# Side-chain substitutions in a minibinder against an NTF2 family protein

The target was a nuclear transport factor 2 (NTF2) family protein from Bacteroidota, or possibly one domain of it.

Target sequence: MATNTHLLKKISEEFAKGNLEFSRDYLADDVKWSILGNDTIIGKEQVLEVSKMLQLQSFPVITIKNVVSEGDFVIVESTGEAKTKNGKPYNQTYCDVFWFNNENLQEITTYLDTVLIKEALADS

Starting binder: NSSSSRRRSRRRRIYRIVYQMLFLPSYLSGNFSDDQVARARAAGNELLNAMASGEIPSPDSEEEDEDDEDYKKIEALLKKYGFTLDDFELQ

Predicted starting complex, target first:
């Protein structure tokens, strides 16, 4: 396990930052991505398309706060800072849990602040 | 060049709507009925699969949407599930 820890962390960090060109080669064909409150997204191309759509909704640069690994798991804590159309802060926090089968990213679970999203959508 | 810029704006607007179809019912379920949530998720998944297969270009594609073909496909899918584009343009 220790021999590929840096690679697993790198894959996880780049995915969390939206760098799909690096991460795409490591996605399992049947990868699963669960984002809190939503149906699970299944499939490599589906995950890539959702990631692209999320980037179009986000204007902030993602800042990595903490990366922790144990066994085949990597956890990435990050933040994204933006403003609504009315200039109010929209500062999201993320916790992404990555599970690897060898060097293949097999499962991704994303936790975020759903109250913040509801408030940002209501602020029109 | 203004018509090209207008088409790129429309494409970005459409893909924001697709994002909203996939995620909005989960975050605004108090505003949507359970039936509307189920229909929105089904529509969003159909569009996602169409983008994943290449039937509809990816949101980062710079290909022109000749005769608004992608827009018409997305609008038709929304109508199939009982929605319009305006249902999902909240900010």
């Amino acid at each position: 396990m220790a021999t590929n820890t840096h690679l697993l962390k790198k894959i996880s960090e780049e995915f969390a930052k939206g760098n799909l060109e690096f991460s795409r080669d490591y996605l399992a064909d049947d990868v699963k991505w669960s984002i809190l409150g939503n149906d699970t997204i299944i499939g490599k191309e589906q995950v890539l398309e959702v990631s692209k759509m999320l980037q179009l909704q986000s204007f902030p640069v993602i800042t990595i706060k903490n990366v922790v690994s144990e066994g085949d798991f990597v956890i990435v804590e990050s933040t994204g800072e933006a403003k609504t159309k009315n200039g109010k802060p929209y500062n999201q926090t993320y916790c992404d849990v990555f599970w690897f089968n060898n060097e293949n990213l097999q499962e991704i679970t994303t936790y975020l602040d759903t109250v913040l999203i509801k408030e940002a959508l209501a602020d029109s | 060049n203004s018509s090209s810029s207008r088409r790129r704006s429309r494409r970005r607007r459409i893909y924001r709507i697709v994002y909203q179809m996939l995620f909005l019912p989960s975050y605004l379920s108090g505003n949507f009925s359970d039936d509307q949530v189920a229909r929105a998720r089904a529509a969003g998944n159909e569009l996602l699969n169409a983008m994943a297969s290449g039937e509809i270009p990816s949101p980062d594609s710079e290909e022109e949407d000749e005769d608004d073909e992608d827009y018409k496909k997305i609008e038709a899918l929304l109508k199939k599930y009982g929605f319009t584009l305006d249902d999902f343009e909240l900010q």

All structures and binding outcomes here are computational predictions, and none was measured in an assay.

## 1. A52S and D60N

Binder Ala52, in helix 2, lay against target Glu45 and Gln46, while loop residue Asp60 formed a salt bridge with target Lys52. The variant was predicted to bind worse than the starting design. Ser52 kept alanine's contacts, but neutral Asn60 touched Lys52 without the salt bridge. The lost charge was a plausible cause, though Ser52 may have contributed.

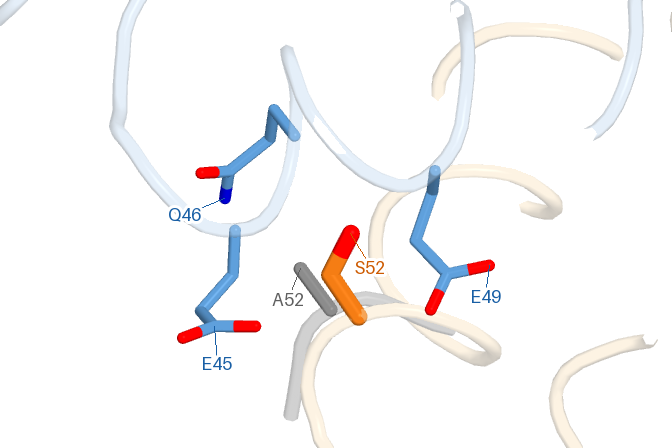
A52S near target Glu45, Gln46 and Glu49, with the old side chain gray, the new one orange and target residues blue. Only one of the repeated predictions is pictured each time, with dashes for its possible hydrogen bonds; the description keeps to bonds found in a majority of the models.

## 2. V18F and N49E

Val18, in the binder's helix 1, touched target Met53, and Asn49, in helix 2, hydrogen-bonded to target Gln46. Predicted affinity was about unchanged, so the starting sequence remained the working design. Phe18 and Glu49 preserved these interactions, which probably explained the tolerance.

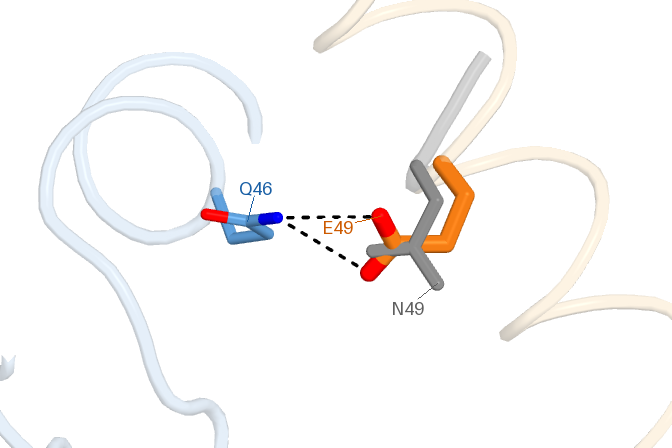
N49E beside target Gln46.

## 3. R16Y

Binder Arg16, in helix 1, rested against target Gln57. Tyrosine here was predicted to be harmless but no improvement, and was not kept. It reached both Gln57 and target Lys85, with no apparent gain from the added contact.

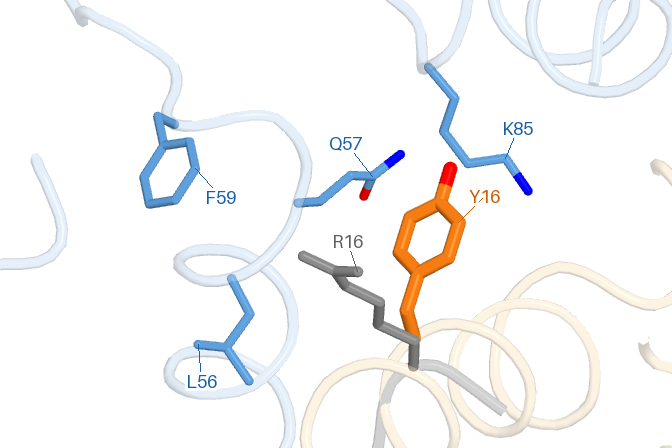
R16Y with target Leu56, Gln57, Phe59 and Lys85.

## 4. L22R and L24F

In helix 1, binder Leu22 contacted target Met53 and Leu24 grazed target Leu121. The pair was predicted to be harmful. The binder shifted, with Arg22 forming a salt bridge to target Asp39 and Phe24 meeting target Ile35, Asn38, Val50 and Met53. Binder Tyr19 left target Leu54 and Gln57, so the new contacts may have cost a better overall fit.

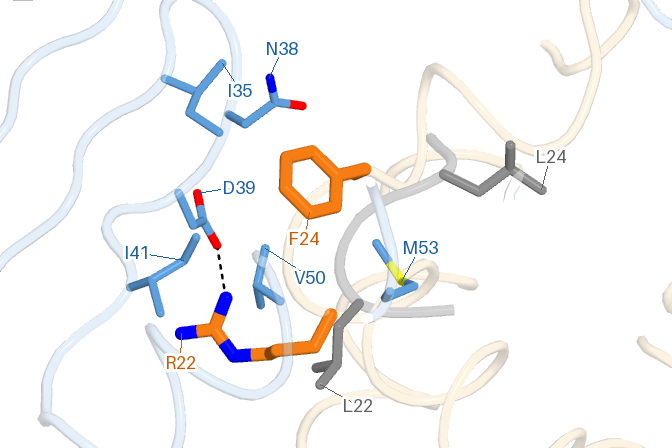
L24F and L22R in superimposed designs, with target Ile35, Asn38, Asp39, Ile41, Val50 and Met53.

## 5. R16S

Binder Arg16, the neighbor of target Gln57, was replaced by serine. Predicted affinity increased, and this variant became the working design. Ser16 only brushed Gln57, so a long side chain seemed unnecessary, but the contacts did not explain the gain.

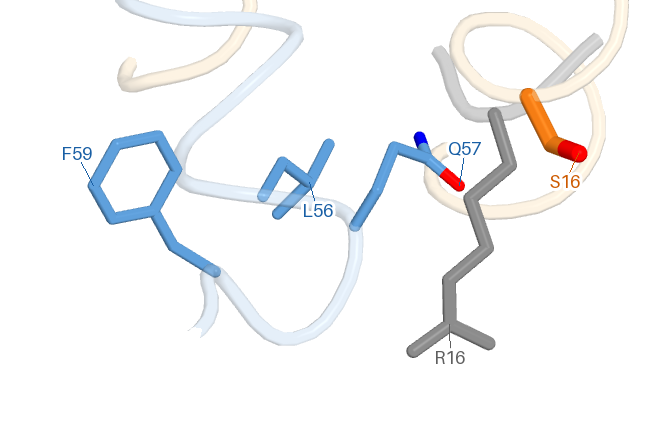
R16S with target Leu56, Gln57 and Phe59.

## 6. F23M and L48Y

Binder Phe23, in helix 1, sat among target Ile35, Asn38, Ile41 and Val50, and Leu48, in helix 2, met target Gln46 and Val50. The variant was predicted to bind far worse, with no reliable placement on the target. Both substitutions reshaped the largely hydrophobic packing around Val50, and either could have been responsible.

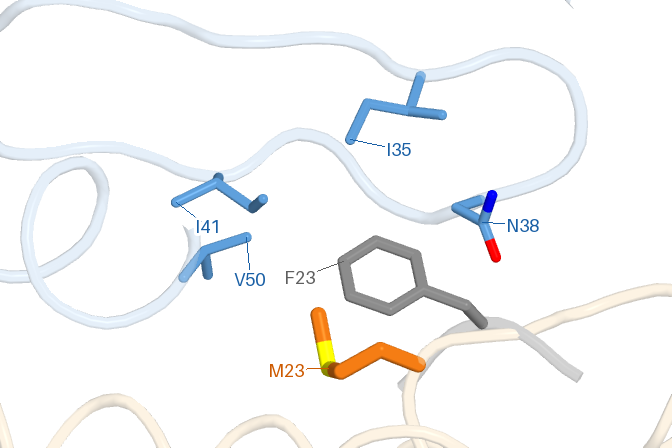
F23M overlaid on the earlier design's pose, with target Ile35, Asn38, Ile41 and Val50.

## 7. N45K and P59I

Binder Asn45, in helix 2, had only a glancing contact with target Asp39, and loop residue Pro59 touched target Lys52 and Met53. The variant scored level with the working design in the predictions and was set aside. Lys45 found no lasting partner, while Ile59 added target Leu56 to proline's contacts. A gain at one site could have masked a loss at the other.

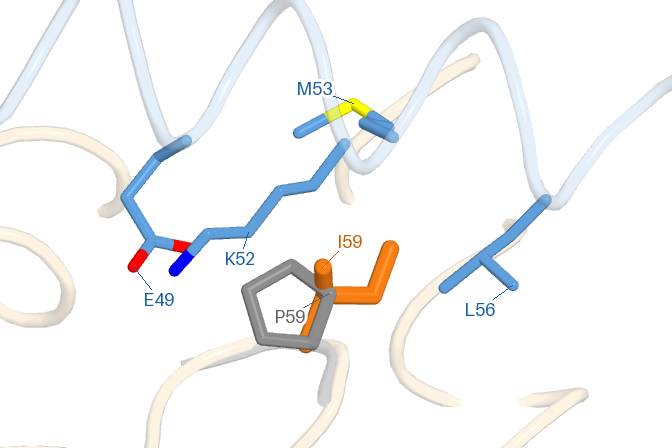
P59I with target Glu49, Lys52, Met53 and Leu56.

## 8. L48Y and N49T

Binder Leu48 lay against target Gln46 and Val50, and Asn49 hydrogen-bonded to Gln46. Predicted affinity decreased sharply, and the complex could not be modelled with confidence. L48Y was shared with variant 6, suggesting that tyrosine was too bulky here, although the shorter Thr49 might also have lost the hydrogen bond.

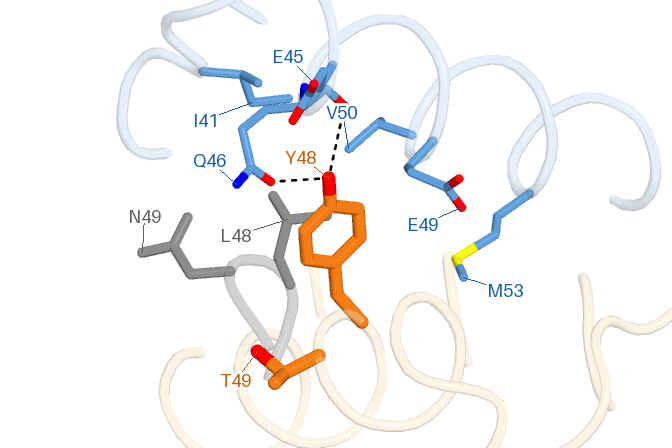
L48Y and N49T with target Ile41, Glu45, Gln46, Glu49, Val50 and Met53.

## 9. A52Q

The methyl group of binder Ala52 nestled against target Glu45 and Gln46. Glutamine was predicted to be very harmful, leaving no dependable binding pose. Helix 2 probably approached the target too closely here to accommodate a long side chain.

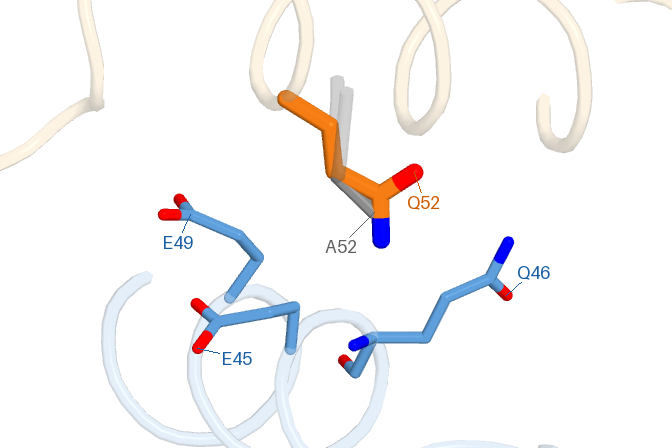
A52Q with target Glu45, Gln46 and Glu49.

## 10. D60P

Binder Asp60 paired with the positive charge of target Lys52. With proline in its place, the design was predicted to bind worse. Pro60 made no persistent target contact. Together with variant 1, this pointed to the salt bridge as useful, though proline may also have constrained the loop.

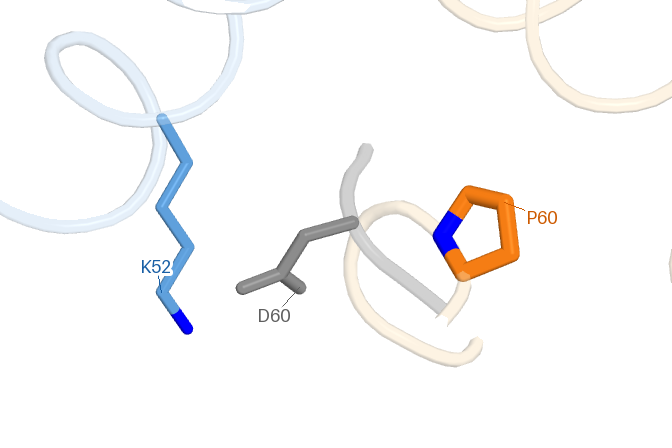
D60P near target Lys52.

## 11. M51I and D67E

Binder Met51, in helix 2, touched target Glu49 and Met53, whereas Asp67, in helix 3, had no stable target contact. The variant scored above the working design in predicted binding, and both substitutions joined R16S. Ile51 touched only Glu49, and Glu67 remained unengaged. Binder Tyr15 gained a hydrogen bond to Glu49 and, along with Tyr19, contact with Met53. The shorter isoleucine may have made room for them, but neither substitution was tested alone.

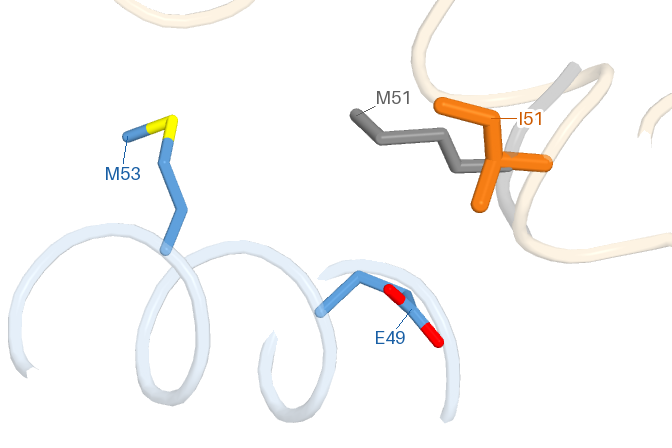
M51I with target Glu49 and Met53.

## 12. L24F

Binder Leu24 now rested against target Leu121. Changing it to phenylalanine decreased predicted affinity. The ring reached target Ile117 as well as Leu121, but binder Tyr15 lost its hold on target Glu49 and Leu56, and Val18 left target Met53. As in variant 4, the added bulk may have disturbed the seating of helix 1.

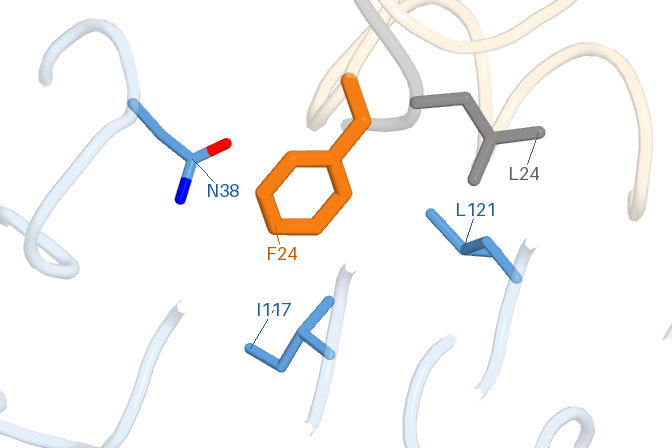
L24F with target Asn38, Ile117 and Leu121.

## 13. F23M and L24I

Binder Phe23 contacted target Ile35, Asn38, Val50 and Met53, and Leu24 contacted target Leu121. The variant scored below the working design in predicted binding. Met23 retained only Asn38, which Ile24 merely skimmed, and binder Tyr15 and Ser26 lost hydrogen bonds. Reduced hydrophobic packing was the likely cause. Since a pose survived with F23M, suspicion in variant 6 fell further on L48Y.

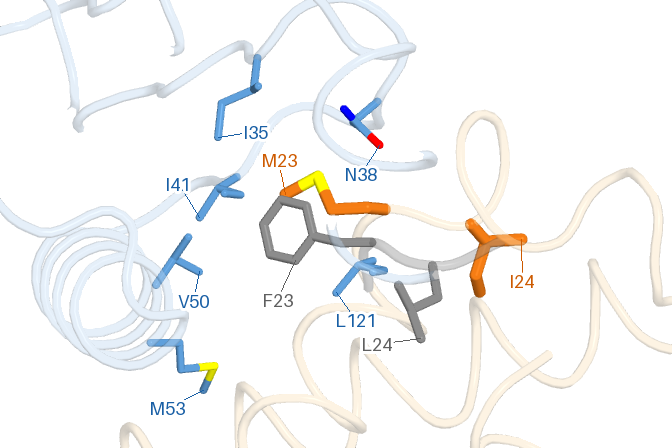
F23M and L24I with target Ile35, Asn38, Ile41, Val50, Met53 and Leu121.

## 14. S26P

Binder Ser26, in helix 1, hydrogen-bonded to target Asn38 and the backbone of target Gly37. Proline made little difference to predicted affinity and was not adopted. It lost these bonds and hardly reached Gly37. They may have been worth little, since polar groups can often bond to water instead.

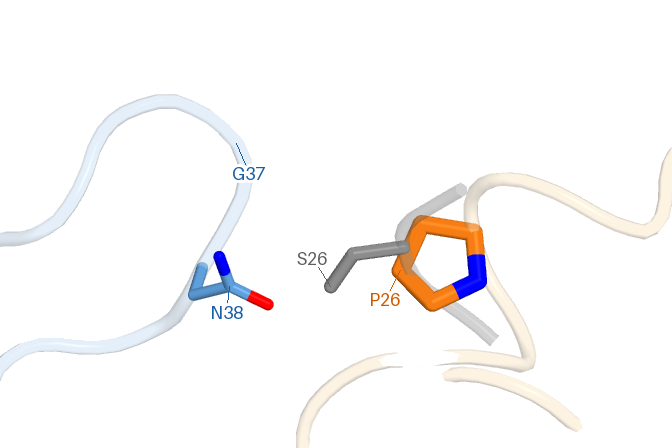
S26P with target Gly37 and Asn38.

## 15. Y15W

Binder Tyr15, in helix 1, hydrogen-bonded to target Glu49 and lay against target Met53 and Leu56. Tryptophan was predicted to be harmful. It touched Glu49 and Met53 but lost the hydrogen bond and the Leu56 contact. Tyrosine's hydroxyl-tipped ring apparently suited this mixed polar and nonpolar surface better.

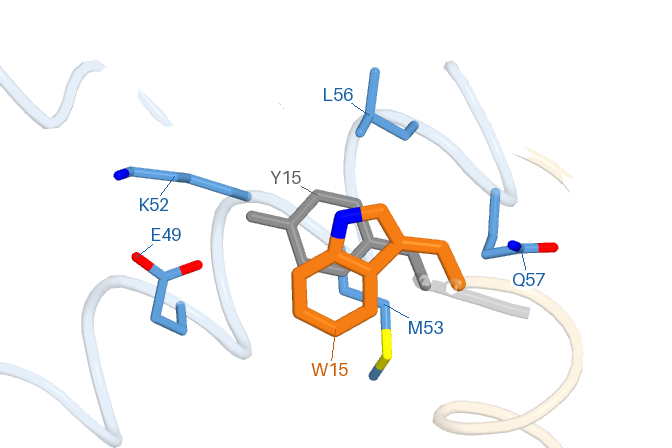
Y15W with target Glu49, Lys52, Met53, Leu56 and Gln57.

## 16. Y27D and L48F

Binder Tyr27, in helix 1, hydrogen-bonded to target Asn38 and covered target Thr114 and Ile117, while Leu48 met target Gln46 and Val50. Predicted affinity decreased steeply, and no trustworthy pose emerged. Aspartate put a charge where a ring had covered nonpolar surface, and phenylalanine again placed a ring at position 48. Either might have sufficed.

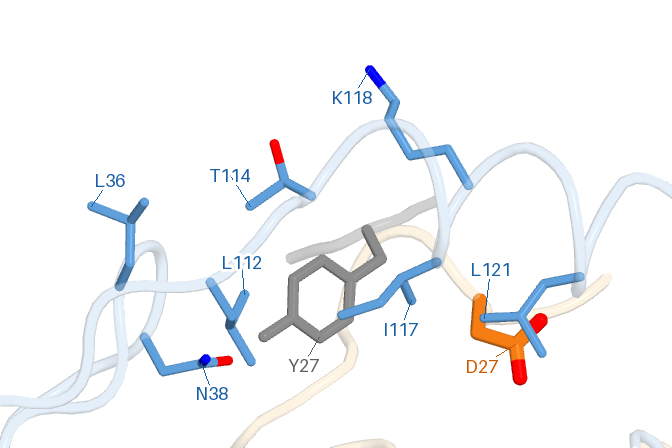
Y27D overlaid on the earlier design's pose, with target Leu36, Asn38, Leu112, Thr114, Ile117, Lys118 and Leu121.

## 17. P59I

By now, binder Pro59 only grazed target Glu49. Isoleucine was predicted to be helpful and entered the working design. Ile59 met target Leu56, a hydrophobic pairing that plausibly drove the gain. Binder Ser58 also gained a hydrogen bond to target Lys52, and Phe23 traded target Met53 for Leu54. The contrast with variant 7 could reflect the absence of N45K or the arrival of M51I and D67E.

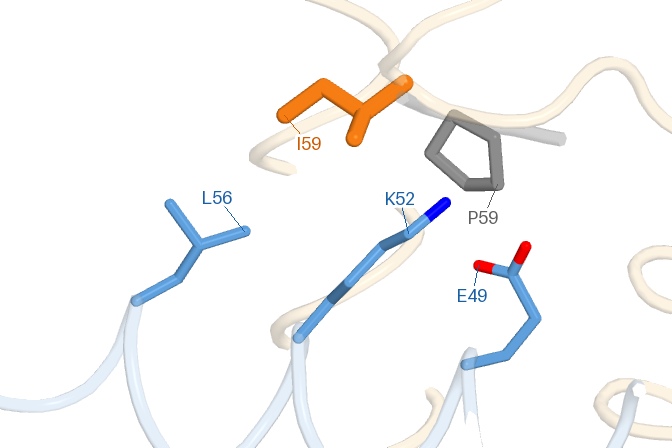
P59I with target Glu49, Lys52 and Leu56.

## 18. S16R

Binder Ser16, in faint contact with target Gln57, was returned to arginine. Predicted affinity held roughly steady, and serine stayed. Arg16 lay near the like charge of target Lys85 without a clear penalty, so serine's earlier advantage may have depended on the surrounding sequence.

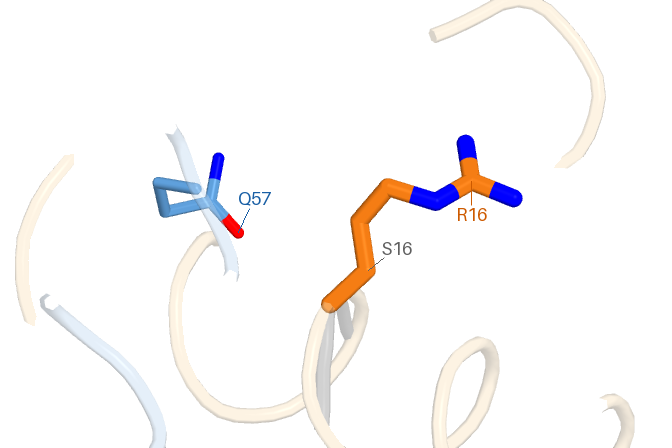
S16R beside target Gln57.

## 19. D65S

Binder Asp65, in a loop, had no consistent target contact. The variant was predicted to bind about equally well and was not kept. Ser65 also stayed clear of the target, which probably explained the indifference, even though binder Ser58 lost its hydrogen bonds to target Glu49 and Lys52.

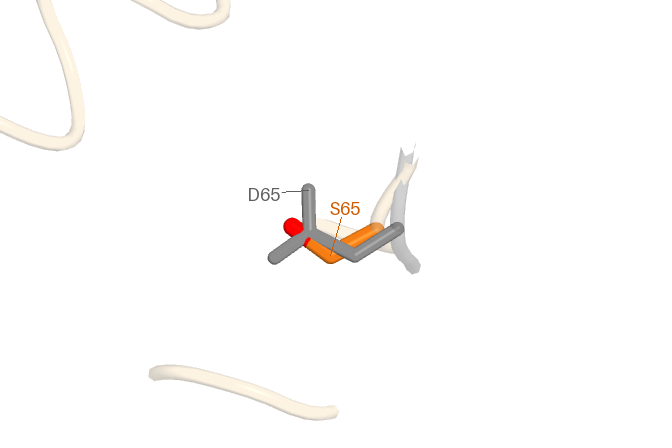
D65S, with no target residue close enough to be drawn.

## The final design

Variant 17 was the best design, carrying R16S, M51I, P59I and D67E. It was predicted to bind far better than the start, with a confidently modelled interface.

Final sequence: NSSSSRRRSRRRRIYSIVYQMLFLPSYLSGNFSDDQVARARAAGNELLNAIASGEIPSIDSEEEDEEDEDYKKIEALLKKYGFTLDDFELQ

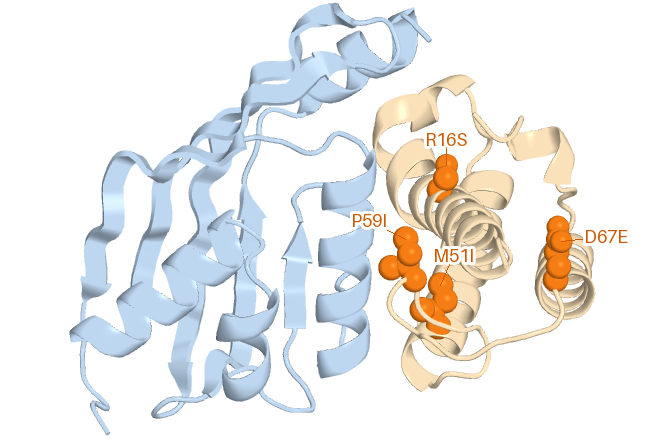
The final complex, with the target pale blue, the binder pale orange and side chains that differ from the start as orange spheres.

## What this target wants from a binder

The predictions favored well-fitted hydrophobic side chains along helix 1: Phe23 against target Ile35, Val50 and Leu54, and Leu24 against target Leu121. Tyr27 covered target Thr114 and Ile117, though it was never changed alone. Position 15 preferred tyrosine, which bonded to target Glu49 while contacting Met53 and Leu56.

On helix 2, the predictions favored compact residues, with Leu48 against target Gln46 and Val50 and Ala52 against target Glu45 and Gln46. Ile51 beside target Glu49 was favored together with Glu67. The following loop did best with hydrophobic Ile59 on target Leu56 and negatively charged Asp60 at target Lys52. Binder positions 16, 26 and 65 were more forgiving.

The predictions argued against rings at binder positions 24 and 48, a long side chain at 52, tryptophan at 15, and loss of the charge at 60. Giving up the ring at 23 or 27 also looked risky, although those changes always came paired with another.